The starting design was an 87-residue helical minibinder against a predicted methylated DNA-protein cysteine methyltransferase from Actinomycetes.

Target sequence: MTQPGDKSISPFTRRVLNVIDQIPAGRVMSYGAIGDRVGGSARQVGHVMTTCAEETHWHRVVYADGTPASCHAGRALDLLRAEATPMRGNRVDMARAQWQGAPDHSGVDG

Starting binder: GVNVTKEEFEAMSEDEKFEVVDKIMDEIENAFKKQYPEEIKKIKTREAMMKLFAKFKEENREEINKMLFFEGIRKYAEKIIPFFLFA

Modelled complex:
């Protein structure tokens, strides 16, 4: 295995990290939704979350029912509340907070 | 089937450990989905899915313990709990 932090970071890992960084404050995506967007499984996204995502907006990745991520010492709930993320108790209100992703923009002018 | 010793697993990198356990969890997840196909379709929360998976683990304890053959590998598997991967 090559060392982390050089050219050895896989294209899949980069795609996951890029999606996580795009999630706006106050919005979230589920593990499964990220997997669908990048062409992988929720387990693979979870692995990226626990090994590579510390310097990203990792707290904006949640389970499908809005349960905050438990990785990184369980600080996700506090961060979500600090960003005024719509909540229902200790879970994210997915109907209001789930982000659909950046638009697929072609740059077409009207 | 995974054929690694406890010592080999403990010496693996995190990426290697994930790949070993992910293959095992895929088998466990497939068996879980086959045993409870209708119940899984109806479940809307992580908590309810965890309760159903706990029931599945109890009913299939011997088979699961053969696949996750020591405590360190079982603890690793808990980090990638399969019901996230169902949703």
């Amino acid at each position: 295995m090559t060392q982390p932090g050089d050219k050895s970071i896989s294209p899949f890992t980069r795609r996951v990290l890029n999606v996580i960084d795009q999630i706006p404050a106050g919005r979230v995506m589920s593990y499964g939704a990220i997997g669908d967007r990048v062409g992988g499984s929720a387990r693979q996204v979870g692995h990226v979350m626990t090994t590579c995502a510390e310097e990203t907006h990792w707290h904006r990745v949640v389970y499908a029912d809005g349960t905050p991520a438990s990785c990184h010492a369980g600080r996700a709930l506090d961060l979500l509340r600090a960003e005024a993320t719509p909540m229902r108790g200790n879970r994210v209100d997915m109907a209001r907070a789930q982000w659909q992703g950046a638009p697929d923009h072609s740059g077409v002018d009207g | 089937g995974v054929n690694v010793t406890k010592e080999e697993f403990e010496a693996m990198s995190e990426d290697e450990k994930f790949e070993v356990v992910d293959k095992i969890m895929d088998e466990i997840e497939n068996a879980f989905k086959k045993q409870y196909p209708e119940e899984i379709k109806k479940i809307k929360t992580r908590e309810a899915m965890m309760k159903l998976f706990a029931k599945f683990k109890e009913e299939n304890r011997e088979e699961i313990n053969k696949m996750l053959f020591f405590e360190g590998i079982r603890k690793y598997a808990e980090k990638i709990i399969p019901f996230f991967l169902f949703a």

All structures and binding outcomes here were computed, and none was measured in the lab.

The binder's helix 2 lay against a target helix. Binder residues D22, D26 and E29 formed salt bridges with target R43, binder F18 packed against target R43, Q44 and H47, and binder D15 hydrogen-bonded to that histidine. From helix 4, binder R46 reached a target loop, resting on Y63 and T67 and making a backbone hydrogen bond with D65. Every mutation below was in the binder, and each candidate was built on the best design so far.

## Candidate 1

D22L and D26R replaced helix 2 aspartates that formed salt bridges with target R43. The candidate ranked far worse than the start and had no reliable pose. Removing negative charge while placing a new arginine near R43 probably turned attraction into repulsion.

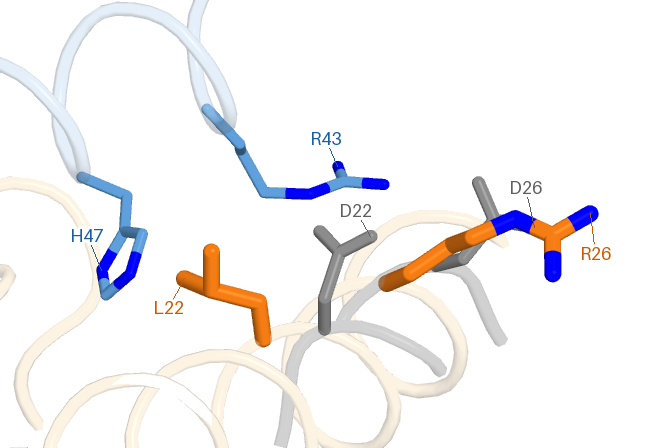
D22L and D26R overlaid on the earlier pose near R43 and H47, with old side chains gray, new ones orange and target residues blue. These views use one predicted model apiece and draw its polar contacts as dashes; a bond that most other predictions lack is treated as absent in the text.

## Candidate 2

F18Q changed the ring lying on target R43, Q44 and H47, D26Q neutralized a partner of R43, and T45W enlarged a loop residue that grazed target D65 and R91. Together they were predicted to be strongly deleterious. The binder could not be placed confidently, plausibly because it had lost both aromatic packing and a salt bridge.

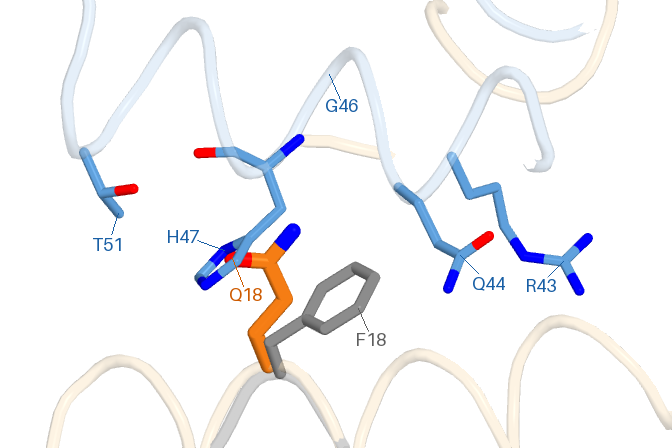
F18Q overlaid on the earlier pose beside target R43, Q44 and H47.

## Candidate 3

R46H shortened the helix 4 residue contacting target Y63, D65 and T67, while I80L altered a helix 5 residue that brushed target R43. This candidate ranked better, and both mutations were carried forward.

H46 kept the Y63 packing and the backbone hydrogen bond with D65 but left T67, and L80 still only brushed R43. A compact ring may suit the tyrosine better than a flexible arginine, though neither mutation was tested alone.

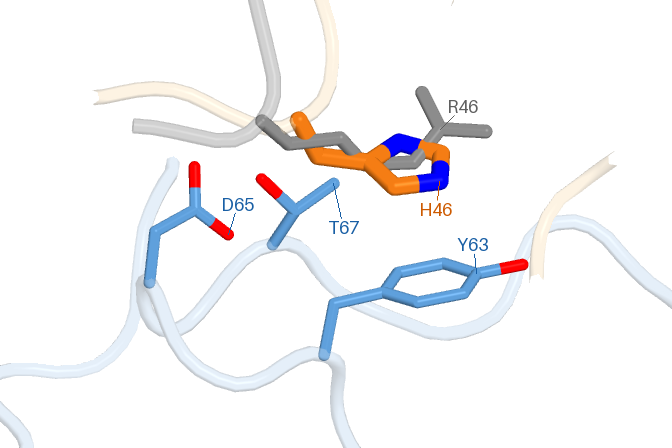
R46H beside target Y63, D65 and T67.

## Candidate 4

D22F put a ring in place of an acid paired with target R43, and H46R restored arginine at the contact with target Y63 and D65. The pair was expected to reduce affinity sharply, and no dependable pose emerged. Since the starting design had docked with R46, D22F seemed the likelier main cause.

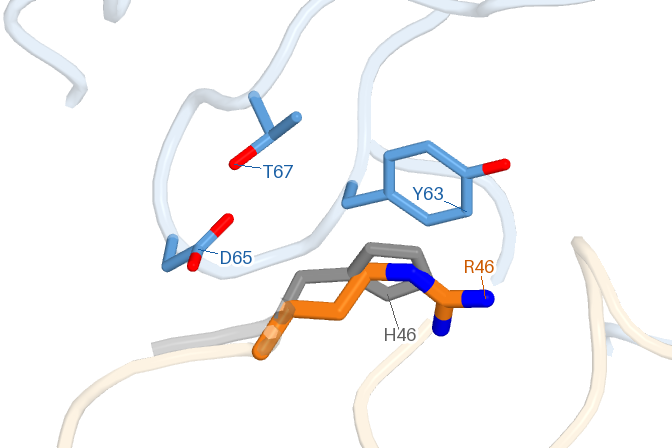
H46R with target Y63, D65 and T67.

## Candidate 5

F18N put a small amide where the ring had covered target R43, Q44 and H47. P82M replaced a loop proline resting on target Y63. The result ranked far below the best design so far, with its placement uncertain. Asparagine offers little nonpolar surface, and losing the proline may also have loosened the loop.

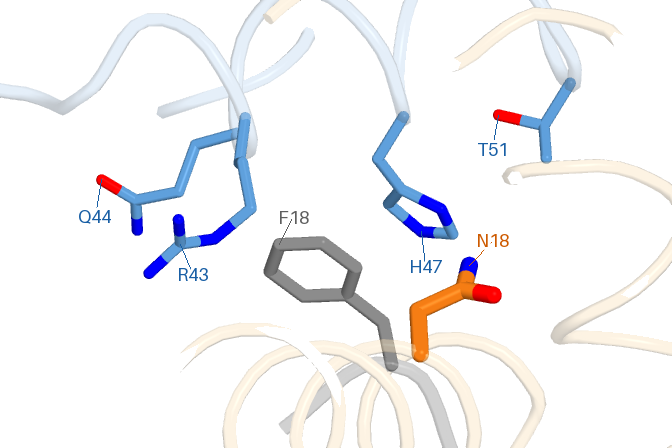
F18N overlaid on the earlier pose near target R43, Q44 and H47.

## Candidate 6

M25Q, P82A and F86K changed residues that packed against target R43, Y63 and D65, respectively. K79D reversed a helix 5 charge with no lasting target contact. The set was predicted to be highly deleterious and gave no trustworthy pose. Thinning several nonpolar contacts at once could account for that.

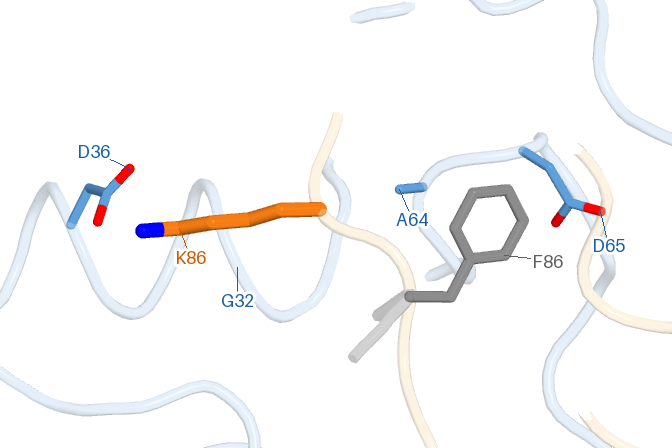
F86K overlaid on the earlier pose near target G32, D36, A64 and D65.

## Candidate 7

D22I and D26S removed acids paired with target R43. F83N replaced a ring in the C-terminal loop that sat against target Y31, R43, G46 and Y63. A large drop in affinity was predicted, and the binder found no convincing position. The lost charges, the lost ring or both could have been responsible.

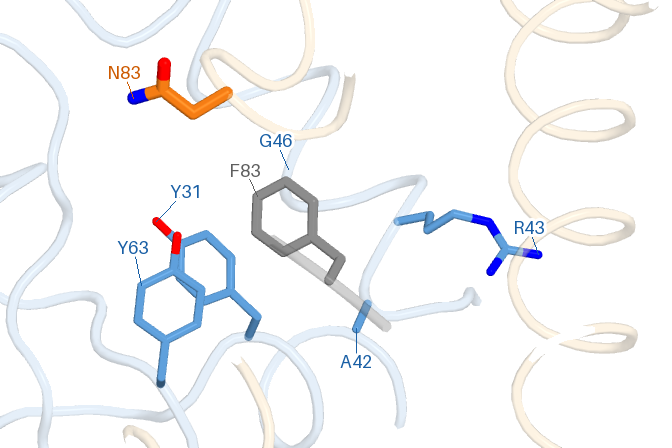
F83N overlaid on the earlier pose among target Y31, R43, G46 and Y63.

## Candidate 8

D15E lengthened the helix 2 acid that hydrogen-bonded to target H47. It came with K42R in helix 3, R61K in helix 4 and L68F in a loop, all at positions without persistent target contacts. The combination was predicted to be neutral and was not kept.

E15 lost the hydrogen bond, while binder Y76 gained one to the same histidine. Either the exchange balanced out or the original bond contributed little.

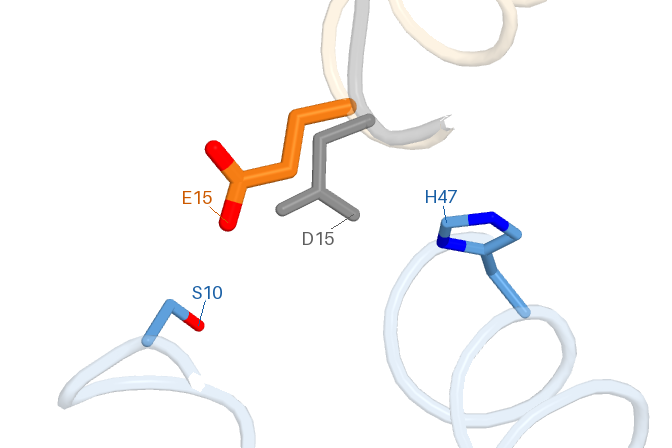
D15E near target S10 and H47.

## Candidate 9

M67K in helix 4, F70N in the following loop and Y76F in helix 5 all changed residues that made no consistent contact with the target. They were expected to enhance affinity, and this became the best design so far.

F76, lacking the tyrosine hydroxyl, now lightly touched target H47, while K67 and N70 stayed off the interface. So small a change in contacts did not clearly explain the gain.

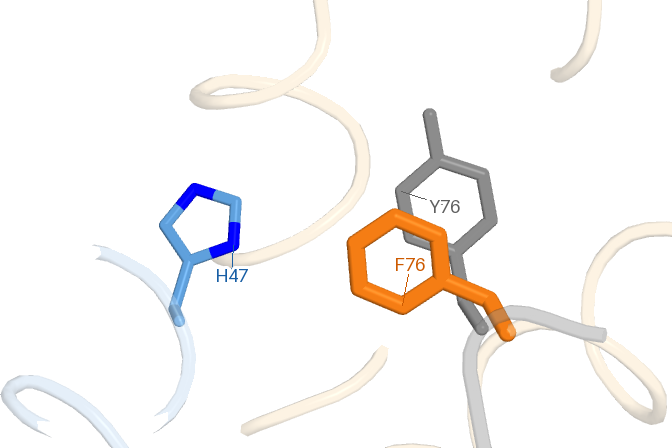
Y76F beside target H47.

## Candidate 10

D22P removed a salt bridge to target R43, H46L replaced the histidine at target Y63 and D65, and L80Q made a residue skimming R43 polar. This candidate ranked much worse and lacked a credible pose. Besides deleting a charge, proline may have distorted helix 2, since it cannot donate a backbone hydrogen bond.

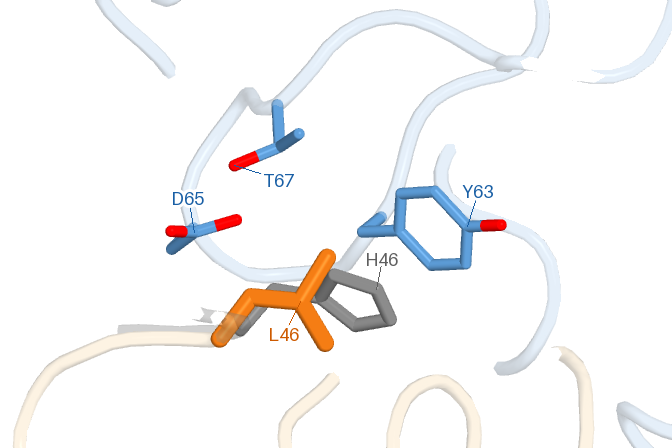
H46L overlaid on the earlier pose by target Y63, D65 and T67.

## Candidate 11

F18Y added a hydroxyl to the ring on target R43, Q44 and H47, and D22L removed an acid paired with R43. F83H changed the ring against target Y31, R43, G46 and Y63. Predicted affinity fell steeply, leaving the docking unresolved. More polar rings may have fitted poorly, but the missing salt bridge was an equally plausible cause.

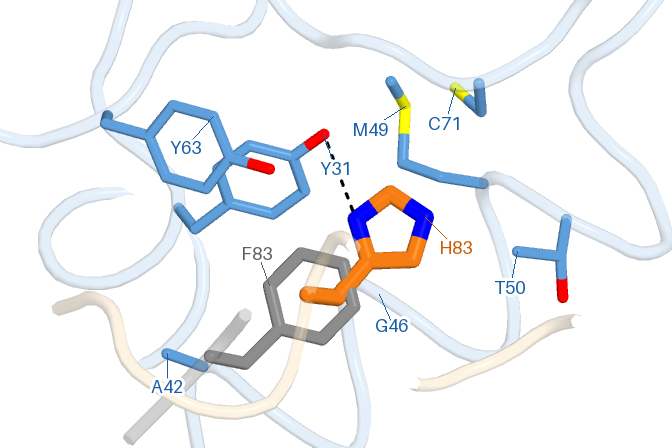
F83H among target Y31, G46, T50 and Y63.

## Candidate 12

D22T replaced the aspartate bridging to target R43. F76L, F84R and F86I changed rings in glancing contact with the target: F76 at H47, F84 at R43, and F86 at Y63 and A64. The mutations were predicted to be very deleterious, and no reliable complex resulted. Losing an acid and adding an arginine probably made the surface less welcoming to R43.

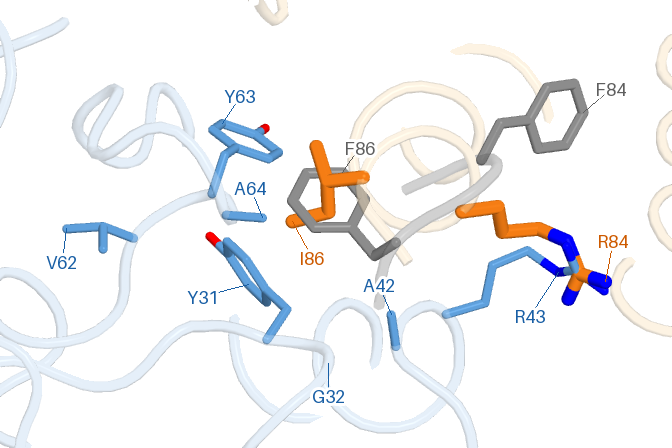
F84R and F86I overlaid on the earlier pose near target R43, Y63 and A64.

## Candidate 13

D15E and D22P altered the helix 2 acids contacting target H47 and R43, respectively. A87K enlarged the terminal residue, which grazed target S30 and G32. The candidate ranked far worse, without a well-defined pose. D15E had been tolerated in candidate 8, so suspicion fell on the helix proline or the terminal lysine.

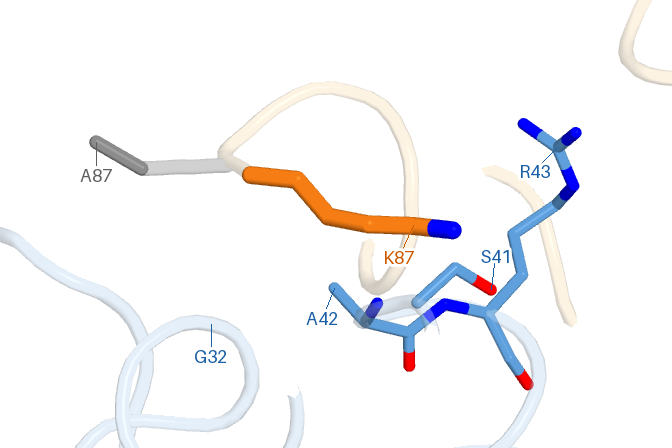
A87K overlaid on the earlier pose near target G32, A42 and R43.

## Candidate 14

D22Y exchanged an acid paired with target R43 for a bulky ring, and T45D put an acid in the loop brushing target D65 and R91. These were expected to reduce affinity greatly, and the binder's placement became uncertain. Tyrosine can stack with arginine but apparently did not replace the salt bridge here, though repulsion between binder D45 and target D65 was also possible.

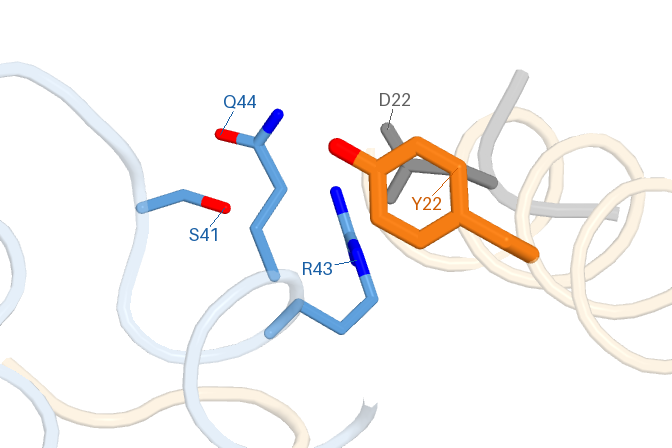
D22Y beside target S41, R43 and Q44.

## Candidate 15

D22L removed one partner of target R43, and E29D shortened another. F76W enlarged the ring just touching target H47, while F86S removed the one near target Y63 and A64. The ranking dropped a long way, and no pose could be trusted. A disrupted acidic cluster was a likely contributor, although the ring changes could not be separated from it.

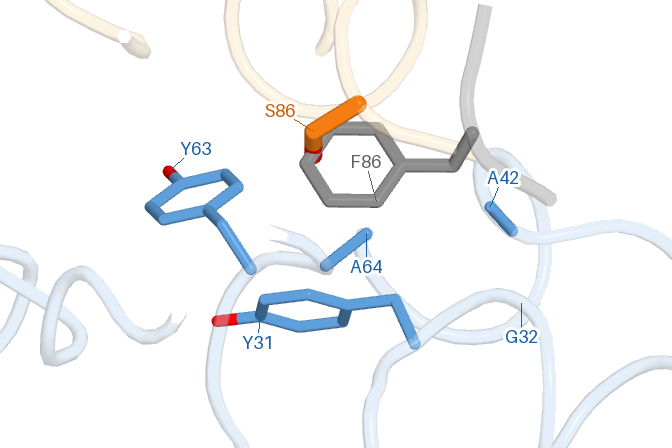
F86S near target Y31, G32, Y63 and A64.

## Candidate 16

F18W enlarged the ring on target R43, Q44 and H47. E29V removed a salt bridge to R43, L80K put a positive charge at a position skimming it, and P82Q replaced the proline on target Y63. The set was predicted to be severely deleterious, with no settled pose even though D22 remained. Crowding at position 18 or less favorable charge around R43 may have been to blame.

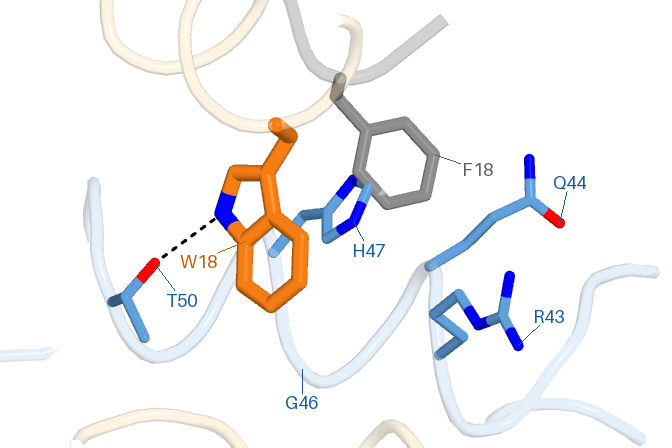
F18W beside target R43, Q44, H47 and T50.

## Candidate 17

D22L replaced an acid paired with target R43, and K44L changed a loop residue grazing target D65. F83Y added a hydroxyl to the ring on target Y31, R43, G46 and Y63. This candidate ranked far behind the best design so far.

L22 lay against target R43 and Q44 without a salt bridge, and L44 still grazed D65. Y83 traded R43 for target T50, while binder F84 settled onto R43. Binder D15 lost its bond to H47, F18 came off R43, and P82 came off Y63. The new packing apparently could not make up for these losses.

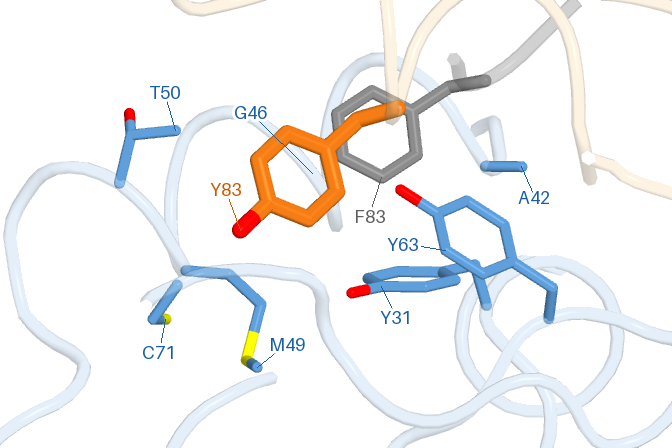
F83Y among target Y31, G46, T50 and Y63.

## Candidate 18

E19A in helix 2, K67L in helix 4 and F69S in the next loop changed residues with no stable target contact. F84M replaced a loop ring that brushed target R43. The combination was predicted to be beneficial and was kept.

None of the new side chains held a steady contact with the target. Binder F83 shifted from target R43 to T50, and binder D15 lost its hydrogen bond to target H47. The benefit may have been indirect, perhaps through a reseated C-terminal loop.

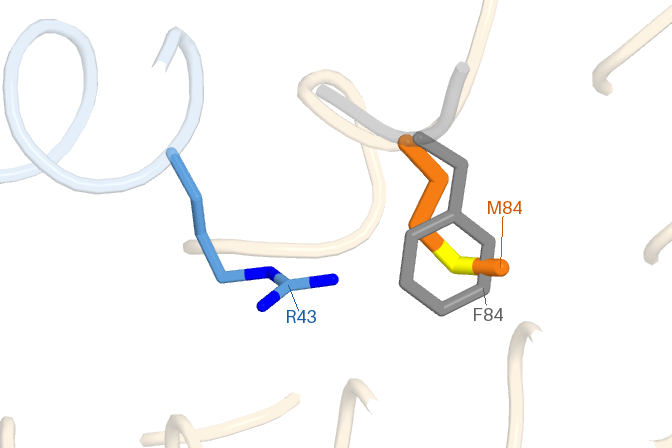
F84M near target R43.

## The overall best design

Candidate 18 was the best overall and ranked far better than the start. It carried E19A, R46H, M67L, F69S, F70N, Y76F, I80L and F84M, and its interface was predicted with confidence.

Final binder: GVNVTKEEFEAMSEDEKFAVVDKIMDEIENAFKKQYPEEIKKIKTHEAMMKLFAKFKEENREEINKLLSNEGIRKFAEKLIPFMLFA

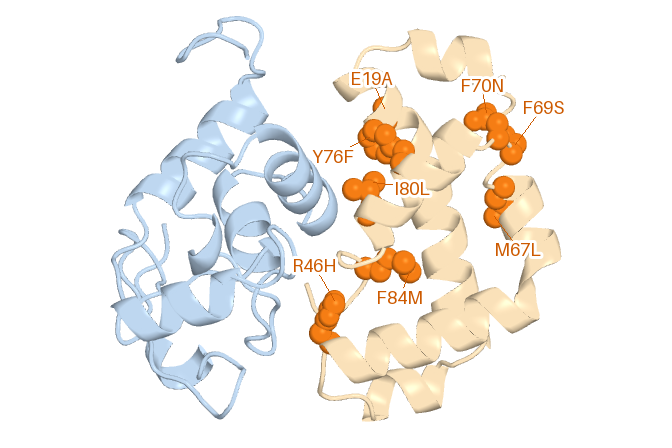
The final complex, with the target pale blue, the binder pale orange and side chains that differ from the start as orange spheres.

The predictions favored a binder that surrounded target R43 with acids, here D22, D26 and E29. Nonpolar side chains supported them: M25 on target R43, F18 across R43, Q44 and H47, L80 on R43 and H47, and F76 on H47. Binder E14 also leaned on H47, whereas the D15 hydrogen bond appeared dispensable.

Around target Y63, the favored side chains were rings: binder H46, P82 and F83, with F83 also covering target Y31, G46 and T50. Backbone hydrogen bonds completed this patch, linking binder H46 to target D65, F86 to target A64, and A87 to target Y31 and G32.

The predictions argued against stripping acids from around R43, adding positive charge nearby, or replacing F18, P82 or F83. Every candidate lacking D22 ranked far worse, although each also carried other mutations. The candidates that improved kept the acidic cluster and those packing residues, and mostly varied positions at the rim of the interface or away from it.